Side-chain replacements in a minibinder against MoaE

The starting design is an 80-residue minibinder that lays a short strand, an acidic loop and two helices against MoaE, a molybdenum cofactor biosynthesis protein from Candidatus Verstraetearchaeota. Every structure and binding outcome here comes from computation, not experiment.

Target sequence: MPIGILAKKDDPVSLESLIKMVKDGVRGKNCGSIVTFTGVVRGRTPDGKKVEKLEYEVFEEAARKALNDMSKAISFISGVLDVAICHRYGTFTPGEEVLYIVIATERSEAALETLRLAVNRVKHEIPIWKKEHTAEGSYWVDIS

Starting design: GVKRYKDPDDDDYFDDDEDDSPKEKRFSRAKTVLVRIFKEIWFKLADKSDELGLDLDEVKKILKKLLVKVIDKVEREIFQ

Backbone model:
Amino acid sequence: MPIGILAKKDDPVSLESLIKMVKDGVRGKNCGSIVTFTGVVRGRTPDGKKVEKLEYEVFEEAARKALNDMSKAISFISGVLDVAICHRYGTFTPGEEVLYIVIATERSEAALETLRLAVNRVKHEIPIWKKEHTAEGSYWVDIS
Amino acid sequence: GVKRYKDPDDDDYFDDDEDDSPKEKRFSRAKTVLVRIFKEIWFKLADKSDELGLDLDEVKKILKKLLVKVIDKVEREIFQ
């Protein structure tokens, strides 16, 4: 069963737990691939400024709905068997994990294509925005 | 004010998702547009909050409720 989770920094959700959930959910189905993606707080901005911390602004209720809707919609794509997505919010330091995506498919090509789609939809459909804090200032990271 | 920059790793990717149903494509695109609009409203009001005398906590509370309602309405219009 597809799931979309909005989690606080310390909520007990892990990539390992999501992988287990997906594996259990596709037991007995024709699963040929499972792909994962982990979004990690980077240490530097594109122009080389050192990131000291990352802060998320989130519209919680809309974000929960969007994550759930997205997981369900992606799970209905031909060849997709199950989807789990978890986005964290709060304040993080470089190296900390903030996004998990787990997708199970019948064939490996579908897994790779679906992951690319899922990452793109998370970036654009979820009302969550990140602010990078550096010694030179704090900046909202804008997507086009 | 609120400083912003574009991240080249987060390039906009609004291509239609050929694997989605027509209604799901419309809903996905509508959510993208709505999230972008509400982001701009929030960032611009936050940027001018001192000048306009705004209580940012109250403004954000209102925007959070409104976004959910608009998404729900759009969903009903697309999938009815």
């Amino acid at each position: 069963m597809p799931i979309g989770i909005l989690a606080k920094k310390d909520d007990p959700v892990s990539l390992e737990s999501l992988i287990k959930m997906v594996k259990d959910g596709v037991r007995g189905k024709n699963c040929g691939s499972i792909v994962t993606f982990t979004g990690v707080v980077r240490g530097r901005t594109p122009d080389g400024k050192k990131v000291e911390k990352l802060e998320y602004e989130v519209f919680e209720e809309a974000a929960r709905k969007a994550l759930n809707d997205m997981s369900k919609a992606i799970s209905f794509i031909s060849g997709v068997l199950d989807v789990a997505i978890c986005h964290r919010y709060g304040t993080f330091t470089p190296g900390e994990e903030v996004l998990y995506i787990v997708i199970a498919t019948e064939r490996s090509e579908a897994a790779l294509e679906t992951l690319r789609l899922a990452v793109n939809r998370v970036k654009h459909e979820i009302p969550i925005w990140k602010k990078e804090h550096t010694a030179e200032g704090s900046y909202w990271v804008d997507i086009s | 004010g609120v400083k912003r920059y574009k991240d080249p790793d987060d390039d906009d990717y609004f291509d239609d998702d050929e694997d989605d149903s027509p209604k799901e494509k419309r809903f996905s695109r509508a959510k993208t547009v709505l999230v972008r609009i509400f982001k701009e409203i929030w960032f611009k009001l936050a940027d001018k909050s001192d000048e306009l005398g705004l209580d940012l906590d109250e403004v954000k509370k209102i925007l959070k409720k409104l976004l959910v309602k608009v998404i729900d309405k759009v969903e009903r219009e697309i999938f009815q």

The binder's strand pairs with the target backbone at Trp140 and Asp142, and its loop runs past target Lys123 and His124. The first helix crosses target Glu125, Pro127 and Trp129, while the second covers the stretch from Phe59 to Lys65. Each design is compared with the parent sequence, meaning the best one so far, and all replacements are in the binder.

The first design changes lysine 3 to tyrosine and valine 35 to threonine. The lysine rests on target Tyr139 and pairs with the Trp140 backbone; the valine sits among target Glu125, Ile126, Pro127 and Trp129. Together they are predicted to destabilize the complex strongly. Tyrosine preserves the strand contacts, whereas threonine keeps only Pro127. A hydroxyl probably suits this largely nonpolar patch poorly, though neither replacement is tested alone.

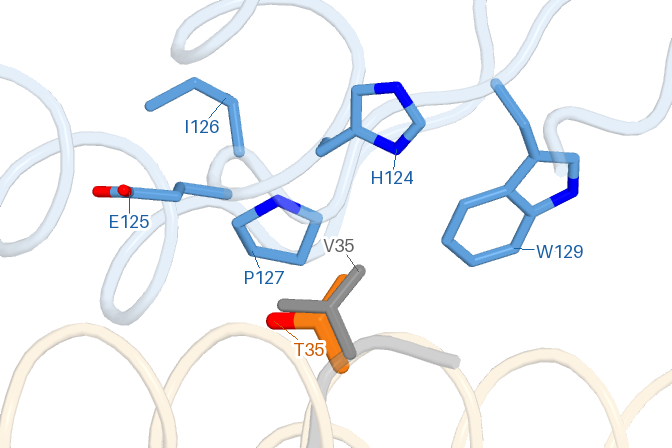
Valine 35 to threonine beside target Glu125, Pro127 and Trp129, with the old side chain gray, the new one orange and target residues blue. The close-ups each come from a single predicted structure, whose polar contacts are dashed; only those that persist from model to model count as bonds in the text.

Serine 28 to arginine replaces a hydrogen-bond partner of target Glu125. This design underperforms badly in silico. The arginine lies against both Glu125 and Arg121 of the target, so in this setting repulsion from Arg121 may go uncompensated.

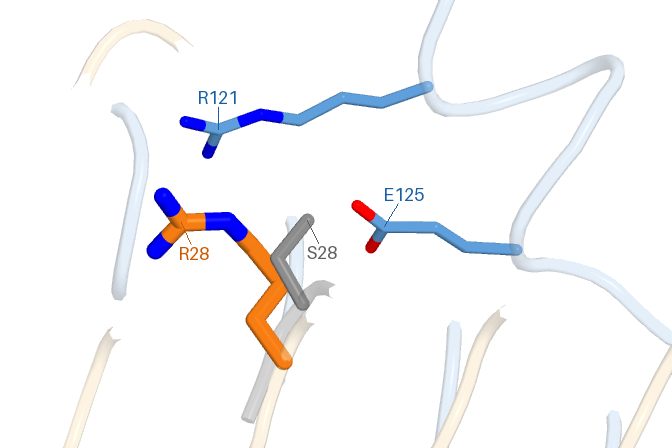
Serine 28 to arginine, with target Arg121 and Glu125.

Tryptophan 42 to tyrosine alters a residue that only grazes target Glu57 and Phe59. The change is computed to be unfavorable. Tyrosine makes no lasting target contact, but so little is lost that the contacts hardly explain the result.

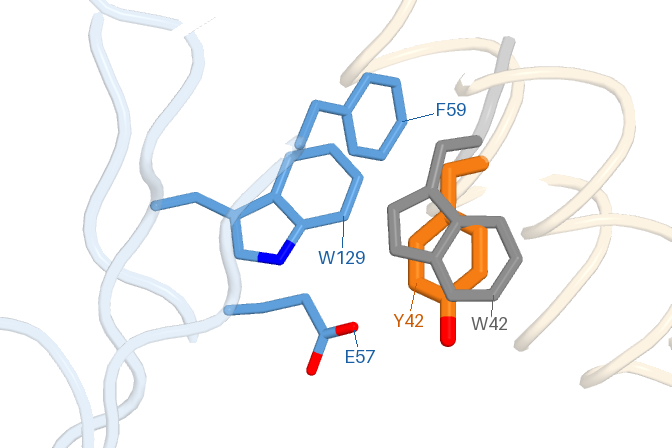
Tryptophan 42 to tyrosine near target Glu57, Phe59 and Trp129.

In the second helix, glutamate 75 to tyrosine removes a charge that pairs with target Lys65 but also lies near Asp69. It is expected to reduce affinity. The ring finds no steady partner, suggesting that the salt bridge is worth more than relief from the neighboring acid.

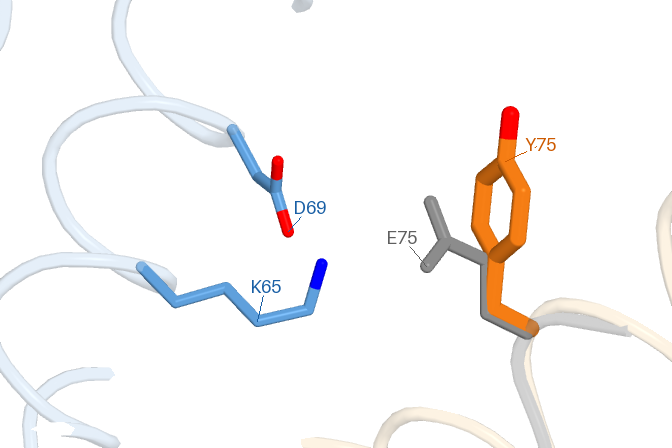
Glutamate 75 to tyrosine, with target Lys65 and Asp69.

Tyrosine 5 to aspartate changes a strand residue that hydrogen-bonds to target Arg42 and Glu132, contacts Thr45, Pro46, Tyr139 and Val141, and pairs with the target backbone. The design is predicted to destabilize the complex severely. Aspartate holds none of these contacts, and binder Asp7 and Pro8 lose packing too. The ring probably anchors this whole segment.

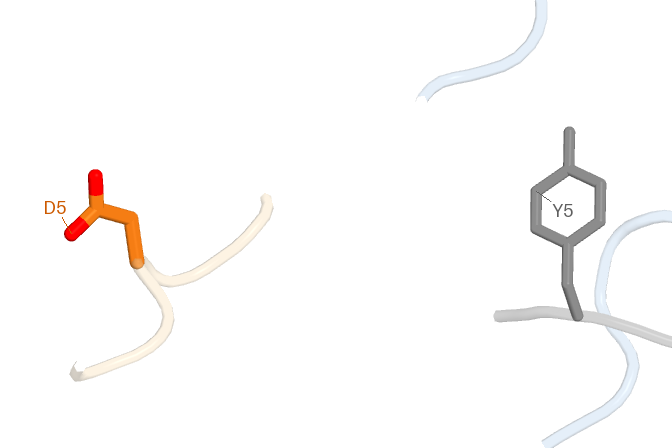
Tyrosine 5 to aspartate, with the old binder superimposed on the new pose.

Next door, arginine 4 to threonine replaces a salt-bridge partner of target Asp142. The result underperforms in silico. Threonine, ordinarily comfortable in a strand, leans on target Trp140, but that apparently does not repay the lost charge pair.

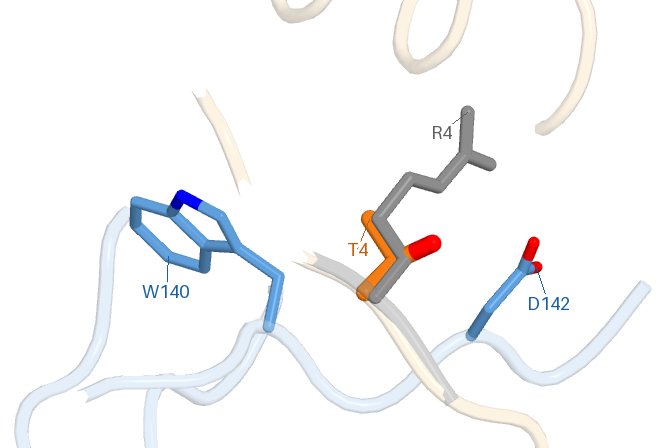
Arginine 4 to threonine beside target Trp140 and Asp142.

Another design combines aspartate 7 to tyrosine with glutamate 75 to tryptophan. The aspartate pairs with target Arg42 and touches Val141, while the glutamate pairs with target Lys65. The combination is computed to be highly unfavorable. The binder cannot be placed reliably; losing both salt bridges is a plausible cause, but their shares cannot be separated.

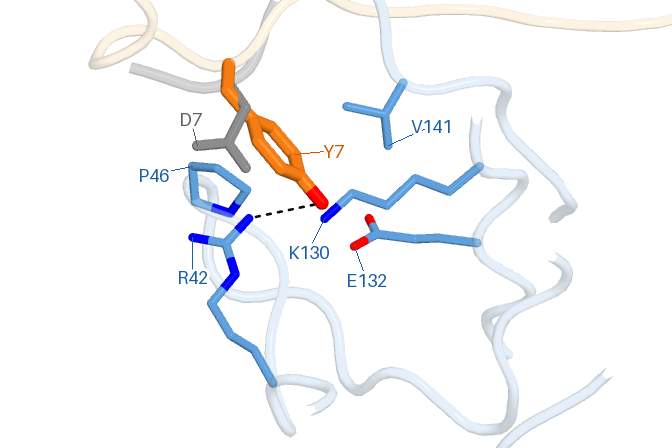
Aspartate 7 to tyrosine near target Arg42, Pro46 and Val141.

Lysine 31 to aspartate reverses a charge that bridges to target Glu125 and sits close to Arg121. This is expected to reduce affinity sharply. No dependable pose emerges, so repulsion between the new carboxylate and Glu125 is only a likely explanation.

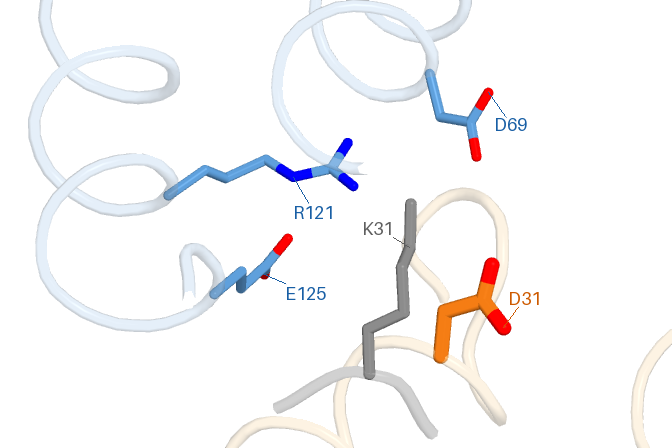
Lysine 31 to aspartate, with target Asp69, Arg121 and Glu125.

Aspartate 20 to glutamate lengthens a loop residue that forms a salt bridge with target Arg121. The replacement is predicted to stabilize the complex. Glutamate keeps the bridge and also reaches target Ile77, while binder Phe14 settles against Arg121. The extra methylene seems to add packing without sacrificing charge, and this design becomes the parent sequence.

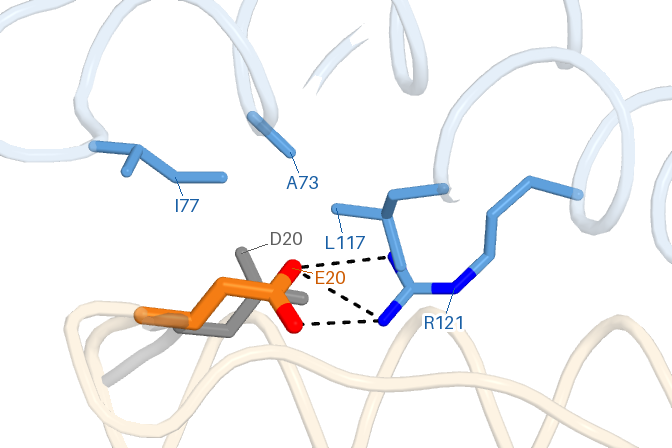
Aspartate 20 to glutamate among target Ile77, Leu117 and Arg121.

Aspartate 10 to phenylalanine comes together with valine 35 to lysine. The aspartate pairs with target Lys123 and Lys130, and the valine occupies the patch around target Pro127. The design underperforms by a wide margin in silico, and its placement is uncertain. Either removing an acid from the lysines or pushing a charge into nonpolar surroundings could be responsible.

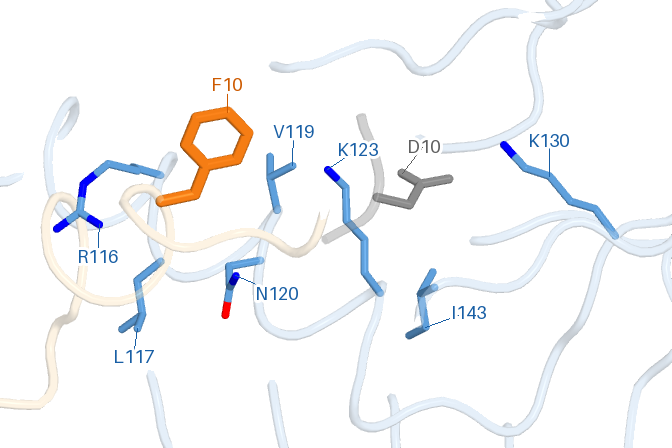
Aspartate 10 to phenylalanine, overlaid on the earlier design's pose, with target Lys123, Lys130 and Ile143.

Lysine 6 to arginine keeps the charge of a strand residue touching target Ser144. It is computed to be unfavorable. Arginine still touches Ser144, but binder Asp7 loses its backbone pairing with target Asp142 and loop contacts shift, so the cost may be indirect.

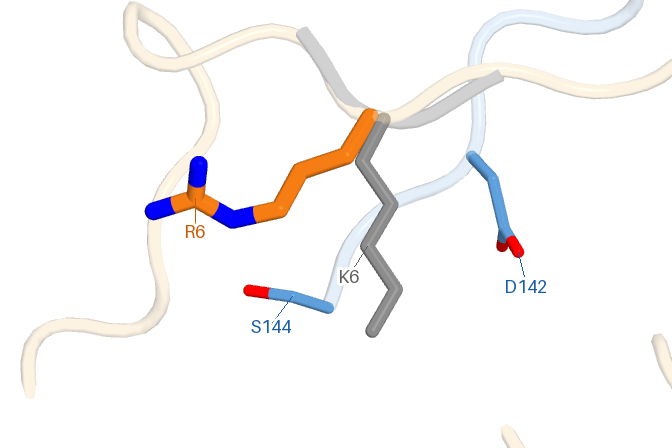
Lysine 6 to arginine beside target Asp142 and Ser144.

Phenylalanine 43 to methionine exchanges a ring that nestles against target Trp129 and Trp140. The change is predicted to destabilize the complex greatly. There is no trustworthy pose to inspect, but a flexible chain presumably cannot match a flat aromatic face against these tryptophans.

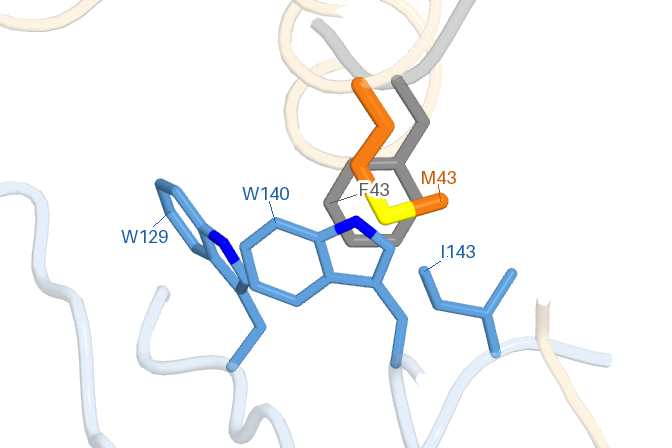
Phenylalanine 43 to methionine, with target Trp129, Trp140 and Ile143.

Aspartate 11 to valine affects a loop residue that just brushes target His124 and Ile143. It is expected to reduce affinity. Valine makes only glancing contacts, while binder Asp10 loses its bridge to target Lys130 and binder Tyr13 its hydrogen bond to His124. The branched side chain may alter the loop's shape.

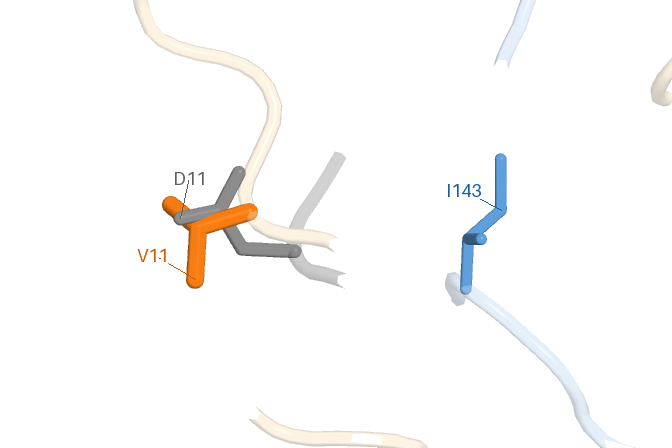
Aspartate 11 to valine near target Ile143.

Lysine 64 to serine shortens a residue that lies over target Phe59 and pairs with Glu60. In silico, this design outperforms the parent sequence. Serine retains the Phe59 contact and hydrogen-bonds to the target backbone at Glu61 and Ala62. These short-range bonds near the start of a target helix probably count for more than a flexible salt bridge. The replacement is carried forward.

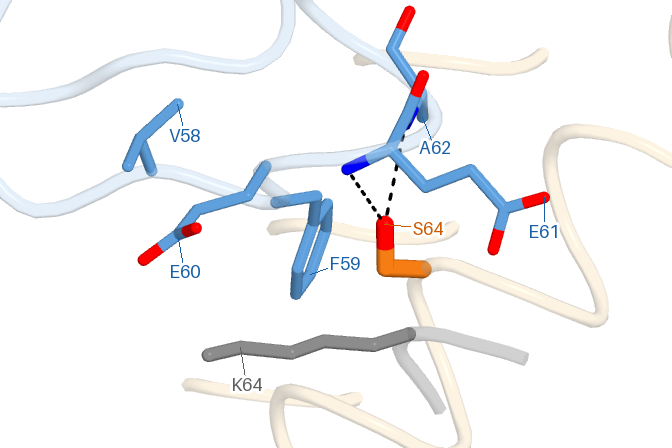
Lysine 64 to serine, with target Phe59, Glu60, Glu61 and Ala62.

On this background, lysine 6 to arginine is tried again, the lysine still touching target Ser144. The effect is computed to be about neutral. Arginine now only skims target Asp142, offering no evident advantage in either setting, and lysine stays.

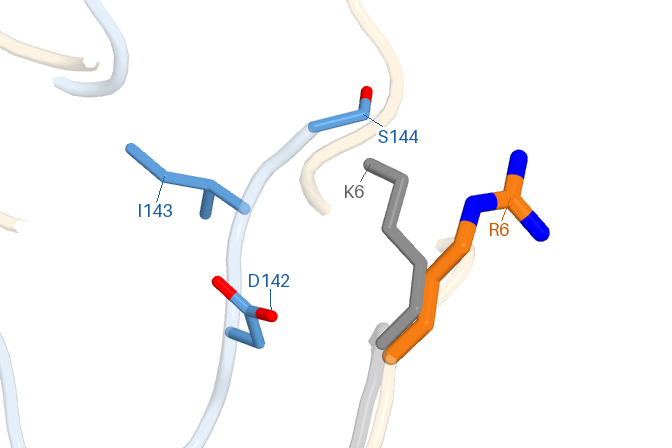
Lysine 6 to arginine near target Asp142, Ile143 and Ser144.

Glutamate 24 to tryptophan enlarges a residue that by now scarcely reaches target Ala73. Predicted affinity is essentially unchanged. The indole lies against target Ala73 and Phe76, but the added contact brings no clear benefit and the replacement is not kept.

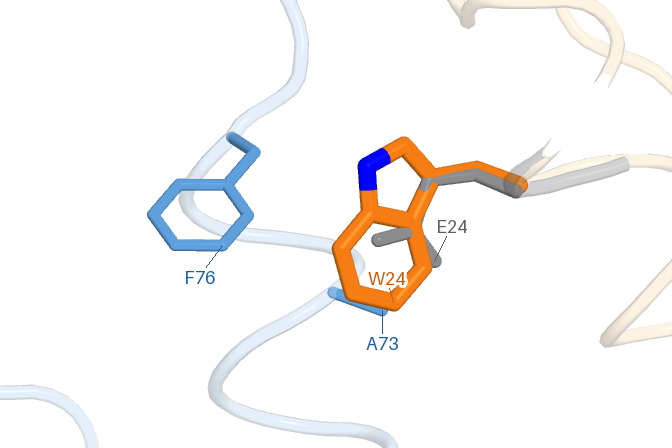
Glutamate 24 to tryptophan beside target Ala73 and Phe76.

The next design joins serine 28 to arginine with threonine 32 to valine. Here the serine hydrogen-bonds to target Arg121 and Glu125, and the threonine rests on His124. The pair is expected to enhance affinity, and both enter the parent sequence. Arginine remains near Arg121 but now forms a salt bridge with Glu125, absent when it was tried alone. Valine keeps the His124 contact, joined by binder Tyr13. The valine or the intervening replacements may help arginine find its partner, but the credit cannot be assigned.

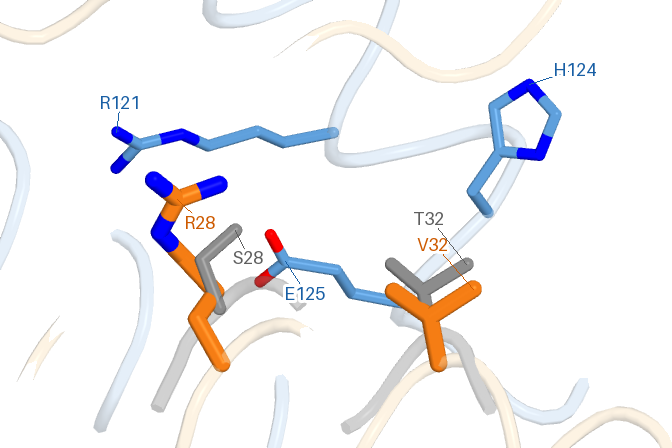
Serine 28 to arginine and threonine 32 to valine, with target Arg121, His124 and Glu125.

Phenylalanine 43 to glutamate puts a charge where the ring meets target Trp129 and Trp140. This design underperforms in silico. Glutamate holds only Trp140, and binder Glu20 loses its bridge to target Arg121. As with methionine, the missing aromatic surface is the likely cost.

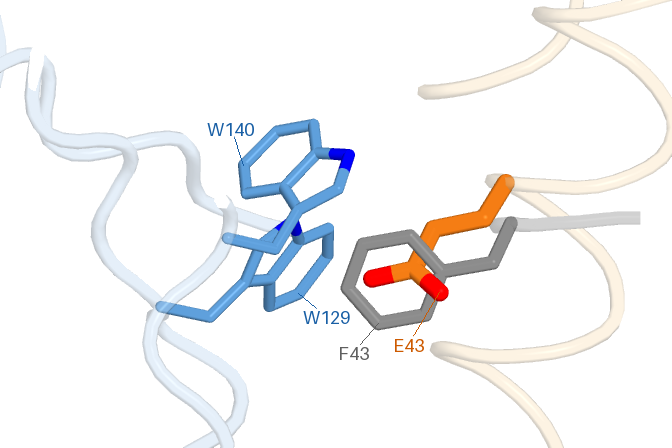
Phenylalanine 43 to glutamate beside target Trp129 and Trp140.

Phenylalanine 38 to methionine replaces a ring in contact with target Phe59. The design performs about level with the parent sequence in silico and is not adopted. Methionine maintains the contact, suggesting that nonpolar bulk is enough here.

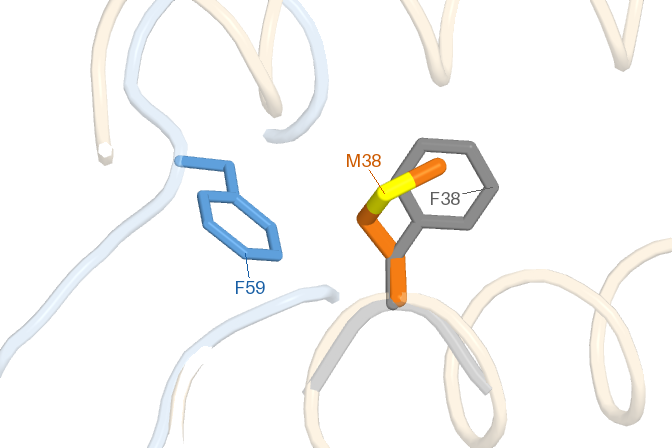
Phenylalanine 38 to methionine, with target Phe59.

The best design overall carries aspartate 20 to glutamate, serine 28 to arginine, threonine 32 to valine and lysine 64 to serine. It far outperforms the starting design in silico, and its interface is predicted with confidence.

Final design: GVKRYKDPDDDDYFDDDEDESPKEKRFRRAKVVLVRIFKEIWFKLADKSDELGLDLDEVKKILSKLLVKVIDKVEREIFQ

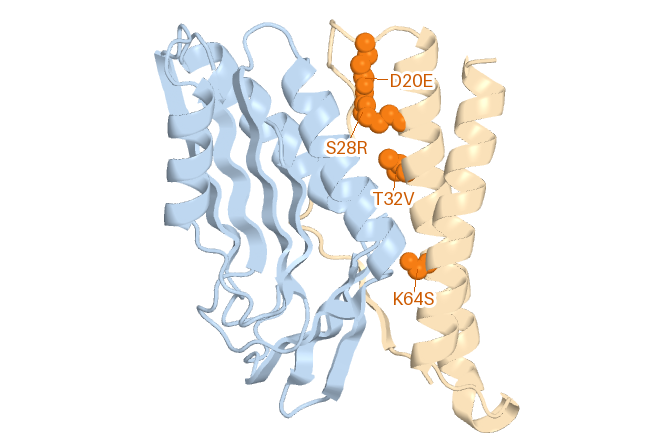
The final complex, with the target pale blue, the binder pale orange and side chains that differ from the start as orange spheres.

Against this target, the predictions favor a paired binder strand anchored by Tyr5, an aromatic ring at binder position 43 against target Trp129 and Trp140, and probably a small nonpolar residue at 35 beside target Pro127. They favor glutamate at 20, long enough to reach both Ile77 and Arg121 of the target, and serine at 64 to bond with the target backbone. Arginine at 28 is favored only in the later design with valine at 32, where it pairs with target Glu125.

The predictions also favor keeping binder Arg4, Lys31 and Glu75, which start out facing opposite charges, and probably Asp7 and Asp10, though these change only in combinations. They argue against an acid at 5, 31 or 43, and against assuming that lightly engaged residues such as binder Asp11 and Trp42 are free to change. Tryptophan at 24 and methionine at 38 are tolerated, with no clear predicted gain.